The target is a DUF3775 domain-containing protein from Alphaproteobacteria.

Target sequence: MAETLQETEGDLSRDEITQEIESMNDEQKDALVALFWIGRGDAEPAEWEATKALARQQHDGLVSRYLLGQPEVGEFLTEGLERMLEFGVD

Starting nanobody, numbered sequentially along the chain: QVQLVESGGGLVQAGGSLRLSCAASGFTFPVWRMEWYRQAPGKEREGVASIVILGHGTRYADSVKGRFTISRDNAKNTVYLQMNSLKPEDTAVYYCNVKVLSLVSPPEEYWGQGTQVTVSA

Folding the sequences together gives this model.
């Protein structure tokens, strides 16, 4: 019972999020990945430009596929944004 | 095939200098970060210095700031640790560490075999 509703509902929501991410330009996609990595603790706010450059070098695949496949992506994006705001992002 | 080759360790008197090298090969581009760690007998491995391979960024443990300098040669895929004003407490096995951050795989790190640094009084 729960599996039937979960699959249908998840596919539609996932498609909408995928389209929103993939409609972003390259700079926006790089920034999104960088926020995730900073929020997860892989990089520091002071390394913002280097972190975006790292993401840019790996754009062979879909950014949405990567992010939607990560555990706790929303939490880490939120943490990344908070860390950048505390750091004083311009 | 990932390979990390450390060199430059040895025996030196207090106040002396050594330069460690770590040559990295076999990585799928790009490597994110290279670091030096050290482990003295009976102690836990501790971070010493870190450098971001793309862009800017170096970091140092408080115990080595002003004495050690990490640098890189991107053409040789090599990172260096210049260790000046060495003290007996700097005696340890020094390890090179590489961190890889990728859109297609989980975060990974790789370790070298280590190089012994011994500082005599």
């Amino acid at each position: 019972m729960a599996e039937t509703l979960q699959e249908t509902e998840g596919d539609l929501s996932r498609d909408e999020i995928t389209q929103e991410i993939e409609s972003m330009n390259d700079e926006q996609k790089d920034a999104l990945v960088a926020l995730f990595w900073i929020g997860r603790g892989d990089a520091e706010p002071a390394e913002w430009e280097a972190t975006k450059a790292l993401a840019r070098q790996q754009h062979d695949g879909l950014v949405s596929r990567y992010l939607l496949g990560q555990p706790e992506v929303g939490e880490f994006l939120t943490e990344g944004l908070e860390r950048m705001l505390e750091f004083g992002v311009d | 095939q990932v390979q990390l080759v450390e060199s430059g360790g040895g025996l030196v008197q207090a106040g002396g200098s050594l330069r460690l090298s770590c040559a990295a090969s076999g990585f799928t581009f790009p490597v994110w970060r290279m670091e030096w760690y050290r482990q003295a007998p009976g102690k836990e491995r501790e971070g010493v210095a870190s450098i971001v391979i793309l862009g800017h960024g170096t970091r140092y443990a408080d115990s080595v700031k002003g004495r050690f300098t990490i640098s890189r040669d991107n053409a040789k895929n090599t990172v260096y640790l210049q260790m000046n004003s060495l003290k007996p407490e700097d005696t340890a096995v020094y390890y090179c560490n590489v961190k890889v951050l990728s859109l297609v795989s989980p975060p990974e790190e790789y370790w070298g075999q280590g190089t012994q640094v011994t500082v005599s009084a």

All structures and binding effects described here are predicted by computation rather than measured.

## Round 1: Ser102

The edit p.Ser102Pro replaces a CDR3 serine that hydrogen-bonds to the target's Gln58. The variant is expected to be a much weaker binder and is set aside. It cannot be placed reliably on the target. Proline removes the hydroxyl and restricts the backbone, possibly distorting the loop.

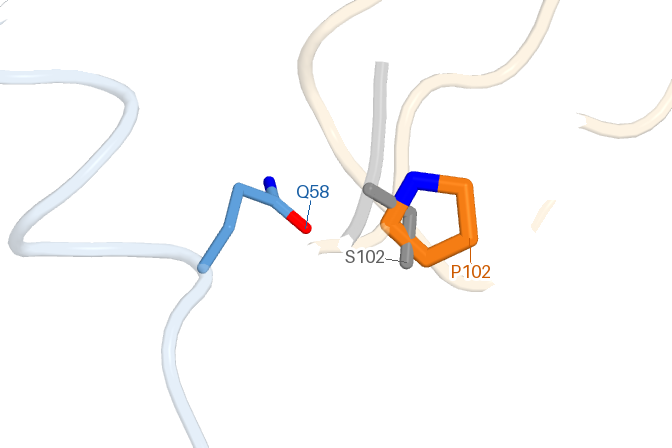
Close-up of p.Ser102Pro, with the old side chain gray, the new one orange and the target's Gln58 blue. These views use one predicted model apiece and draw its polar contacts as dashes; the discussion ignores those that don't recur across predictions.

## Round 2: Leu54

In CDR2, p.Leu54Asp changes a leucine resting against the target's Ala53. This design is expected to be a stronger binder and becomes the running best. Asp54 lies against the target's Ala50 instead, while the binder's Ser102 loses its hydrogen bond to Gln58. The contacts do not explain the gain, though a large hydrophobic group may be unwelcome here.

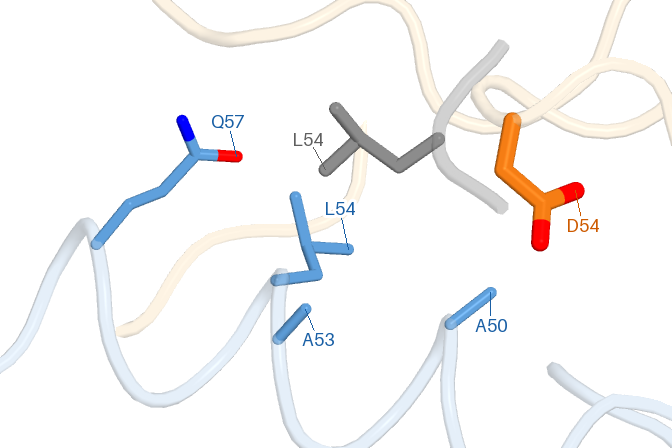
The edit p.Leu54Asp with target Ala50, Ala53, Leu54 and Gln57.

## Round 3: Val52

The edit p.Val52Ala shortens a CDR2 side chain that contacts the target's Glu47. A weaker binder is expected, so valine stays. Ala52 only grazes Glu47, and the binder's Trp32 picks up contact with that residue. Valine's two methyl groups probably fill space that alanine leaves empty.

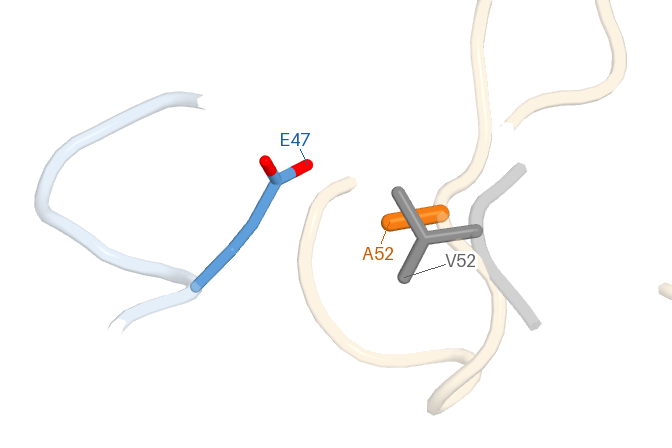
The edit p.Val52Ala beside target Glu47.

## Round 4: Leu101

The CDR3 residue Leu101 sits against the target's Trp37, Asp42 and Leu54, and its backbone hydrogen-bonds to Gln58. With p.Leu101Phe, the nanobody is expected to be a far weaker binder, and the edit is dropped. Phe101 keeps the three packing partners but loses the hydrogen bond, while the binder's Trp32 gains contact with Glu47. The bulky ring may push the loop out of position.

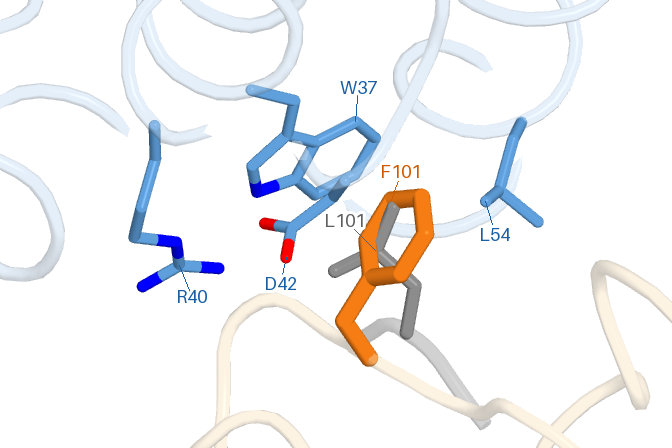
The edit p.Leu101Phe among target Trp37, Arg40, Asp42 and Leu54.

## Round 5: Leu101

The edit p.Leu101Glu puts a carboxylate where leucine meets the target's Trp37, Asp42 and Leu54. The result is expected to be a much weaker binder, leaving the running best unchanged. No dependable bound arrangement emerges. Burying a negative charge among hydrophobic groups, close to the acidic Asp42, is likely to be costly.

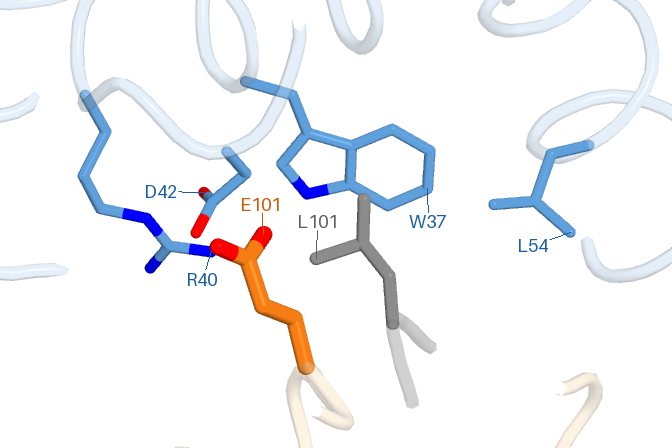
The p.Leu101Glu variant overlaid on the earlier design's pose, with target Trp37, Arg40, Asp42 and Leu54.

## Round 6: Leu103

In CDR3, p.Leu103Tyr replaces a leucine that touches the target's Val33, Trp37, Gln58, His59 and Tyr66 and makes a backbone hydrogen bond to Gln58. The variant is expected to be a comparable binder and is not adopted. Tyr103 retains these interactions, reaches Val63 and hydrogen-bonds to the backbone of Ala55. The cost of accommodating a rigid ring and stripping water from its hydroxyl may offset these additions.

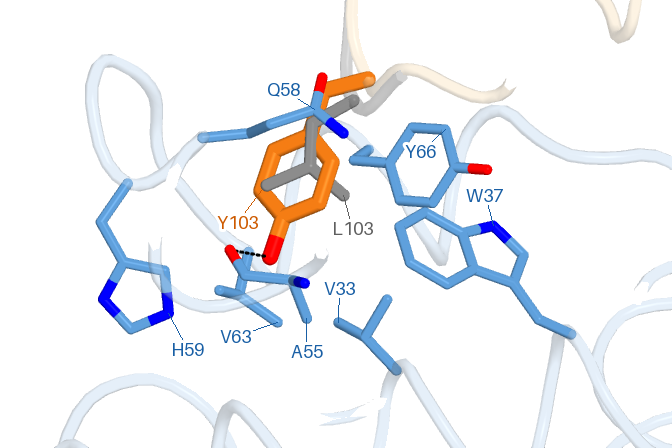
The edit p.Leu103Tyr with target Val33, Trp37, Ala55, Gln58, His59, Val63 and Tyr66.

## Round 7: Val52

The edit p.Val52Asn makes the side chain lying against the target's Glu47 polar. This nanobody is expected to be a weaker binder, and valine is retained. Like alanine, asparagine hardly reaches Glu47. Both results suggest that valine's branched, nonpolar shape supplies the useful contact.

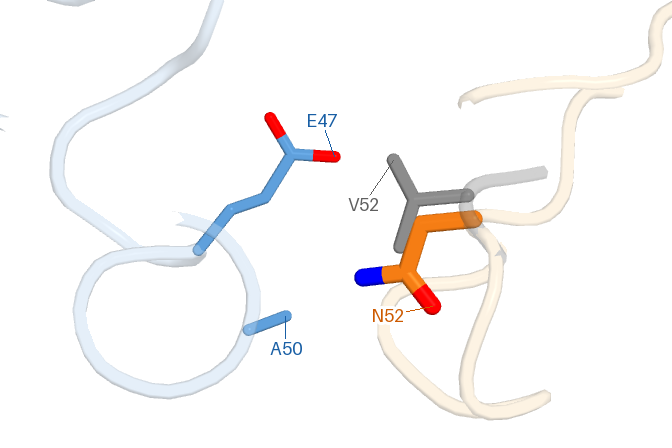
The edit p.Val52Asn near target Glu47 and Ala50.

## Round 8: Leu101

With p.Leu101Ile, an isomer replaces the leucine that contacts the target's Trp37, Asp42 and Leu54 and bonds to Gln58. An equivalent binder is expected, and the running best keeps leucine. Ile101 preserves the packing and the backbone hydrogen bond. The site seems to accept different branching when size and aliphatic character are maintained.

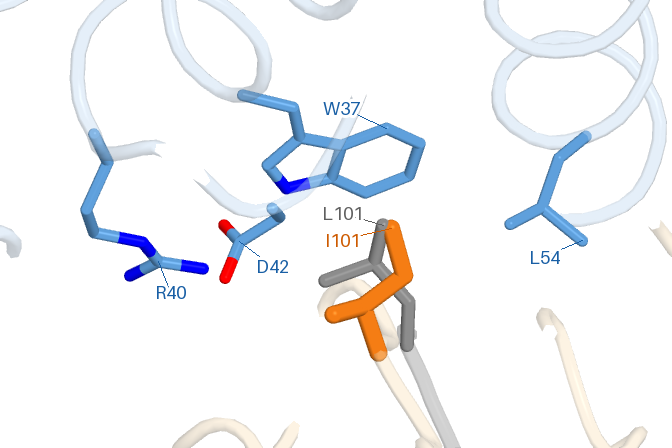
The edit p.Leu101Ile among target Trp37, Arg40, Asp42 and Leu54.

## Round 9: Ser102

The edit p.Ser102Tyr enlarges a serine that, in the running best, only brushes the target's Trp37, Gln58 and Tyr66. The design is expected to be a weaker binder and is discarded. Tyr102 engages those residues no more closely, and the binder's Pro30 loses contact with the target's Leu54. The added bulk may shift the nanobody slightly.

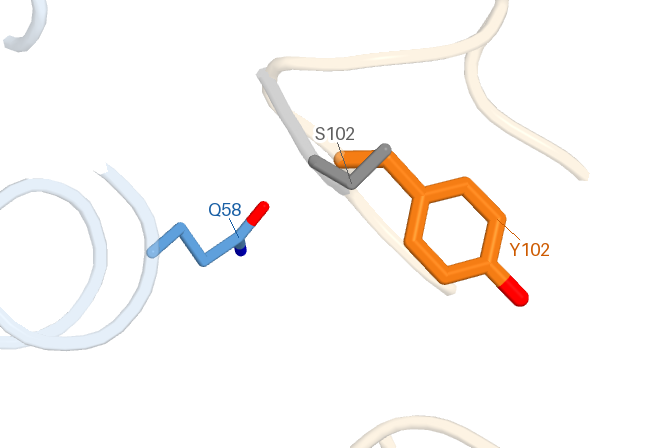
The edit p.Ser102Tyr beside target Gln58.

## Round 10: Leu103

The edit p.Leu103Met substitutes an unbranched side chain for the leucine that meets the target's Val33, Trp37, Gln58, His59 and Tyr66. Expected to be a stronger binder, the variant becomes the running best. Met103 keeps those contacts and the backbone hydrogen bond to Gln58, and adds Val63. Tyrosine also reached Val63 without a benefit, so methionine's flexible, nonpolar fit probably matters more than reach alone.

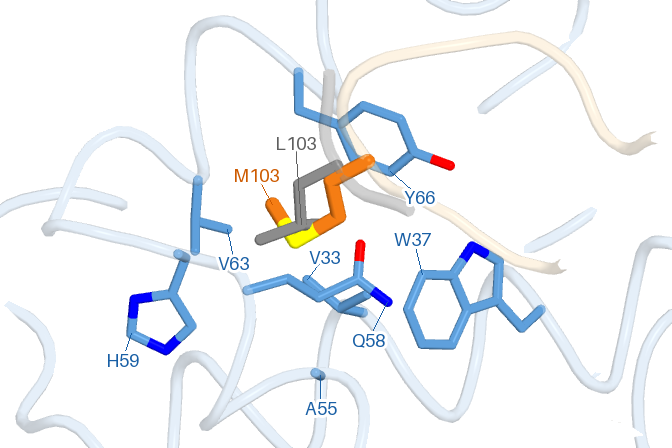
The edit p.Leu103Met with target Val33, Trp37, Ala55, Gln58, His59, Val63 and Tyr66.

## Round 11: Pro107

The CDR3 residue Pro107 leans on the target's Arg40. After p.Pro107His, the nanobody is expected to be a weaker binder, so proline remains. His107 makes only glancing contact with Arg40 and Asp42. Proline probably offers both a compact packing surface and a constraint on loop shape.

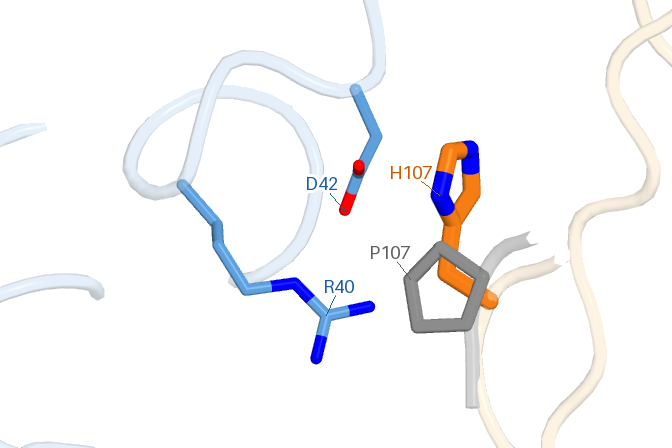
The edit p.Pro107His near target Arg40 and Asp42.

## Round 12: Asp54

The edit p.Asp54Gly removes the CDR2 side chain that touches the target's Ala50. The variant is expected to be a similar binder, and aspartate stays. Gly54 has no persistent target contact. This suggests that the gain in round 2 owes more to removing leucine than to adding aspartate.

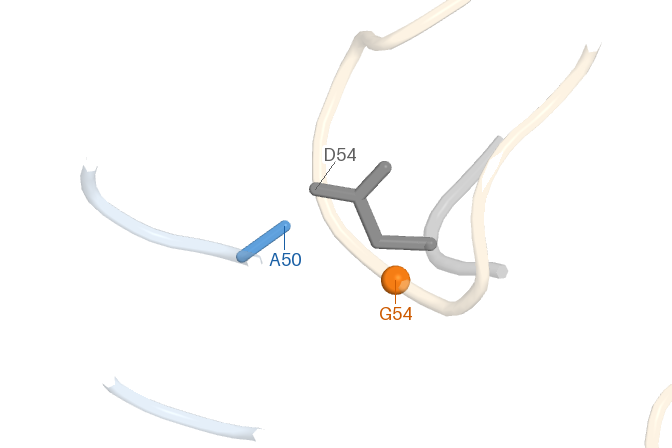
The edit p.Asp54Gly beside target Ala50.

## Round 13: Val100

In CDR3, p.Val100Thr swaps a methyl for a hydroxyl on a residue with no lasting target contact. A stronger binder is expected, and this design becomes the running best. Thr100 also stays clear of the target, so contacts cannot account for the gain. An indirect effect on the adjoining loop residues is possible.

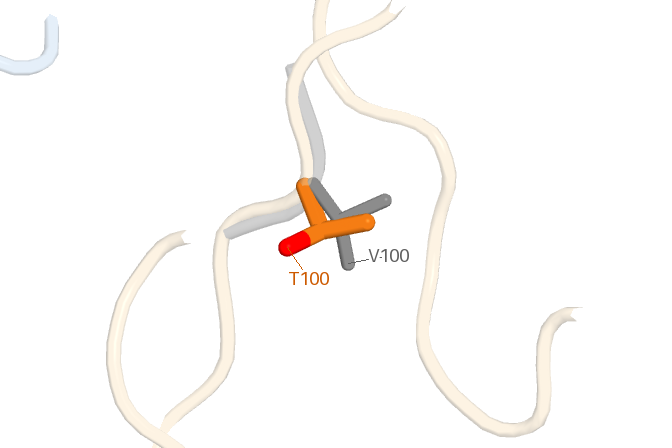
The edit p.Val100Thr, with no target residue near enough to draw.

## Round 14: Asp54

The edit p.Asp54Gly is now made alongside Thr100, again replacing an aspartate that rests on the target's Ala50. It is expected to yield neither a stronger nor a weaker binder and is not kept. Glycine again forms no stable contact, supporting the inference that touching Ala50 from this position contributes little.

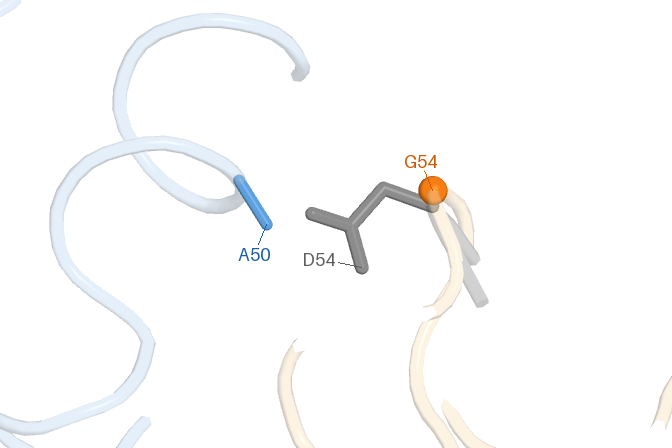
The edit p.Asp54Gly in the Thr100 background, beside target Ala50.

## Round 15: Met103

Here Met103 contacts the target's Val33, Trp37, Gln58, Val63 and Tyr66, with a backbone hydrogen bond to Gln58. The p.Met103Tyr variant is expected to be a weaker binder, and methionine is retained. Tyr103 adds a hydrogen bond to the Ala55 backbone and loses Val63, keeping the rest. As in round 6, the extra bond brings no net advantage, perhaps because the ring fits less comfortably.

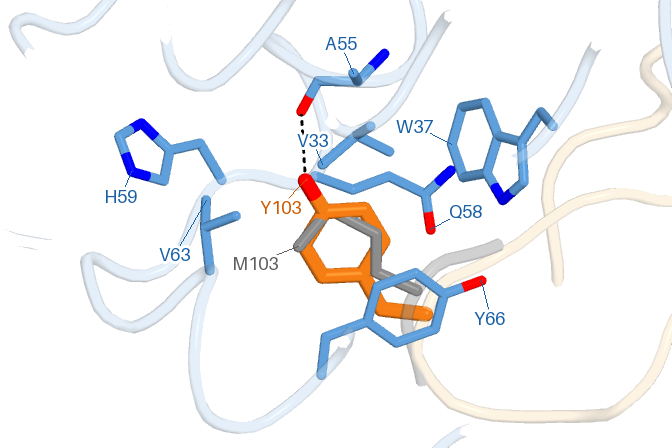
The edit p.Met103Tyr with target Val33, Trp37, Ala55, Gln58, His59, Val63 and Tyr66.

## Round 16: Glu108

The edit p.Glu108Gln neutralizes a CDR3 residue that has no regular contact with the target. The variant is expected to be an equally strong binder, and the running best stands. Gln108 likewise stays off the interface, so this charge appears to matter little.

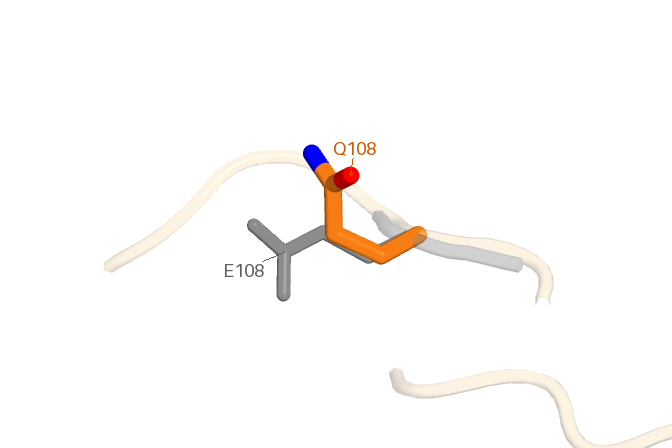
The edit p.Glu108Gln, with no target residue within drawing range.

## Overall best design

The design from round 13 carries p.Leu54Asp, p.Val100Thr and p.Leu103Met. It is expected to be a much stronger binder than the starting nanobody, and its interface is predicted with confidence.

Final sequence: QVQLVESGGGLVQAGGSLRLSCAASGFTFPVWRMEWYRQAPGKEREGVASIVIDGHGTRYADSVKGRFTISRDNAKNTVYLQMNSLKPEDTAVYYCNVKTLSMVSPPEEYWGQGTQVTVSA

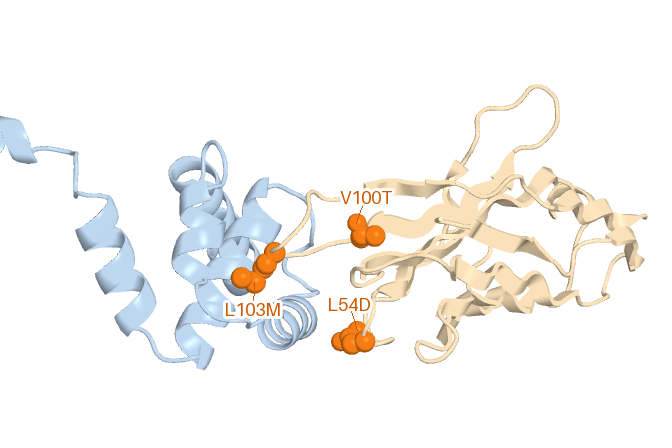
The final complex, with the target pale blue, the binder pale orange and side chains differing from the start shown as orange spheres.

## What the predictions favor

The predictions favor two nonpolar CDR3 anchors, each with a backbone hydrogen bond to the target's Gln58. Binder position 101 suits leucine or isoleucine against the target's Trp37, Asp42 and Leu54. Position 103 suits flexible methionine, ahead of leucine or tyrosine, against the target's Val33, Trp37, Val63 and Tyr66. Between them, the small Ser102 hydrogen-bonds to Gln58 again in the final model. The binder's Val52 and Pro107 provide compact packing on the target's Glu47 and Arg40, respectively. Away from the main contacts, aspartate or glycine suits binder position 54, and threonine suits position 100.

Other binder residues support the modelled interface, although their alternatives are untested. Trp32 hydrogen-bonds to the target's Asp42 backbone and lies against its Ala43, Glu47, Ala50, Thr51 and Leu54. The binder's Pro30 also touches that leucine, while its Arg33 and Arg59 form salt bridges with the target's Glu47.

In the binder, the predictions argue most strongly against phenylalanine or glutamate at 101 and proline at 102. They also disfavor tyrosine at 102, alanine or asparagine at 52, and histidine at 107.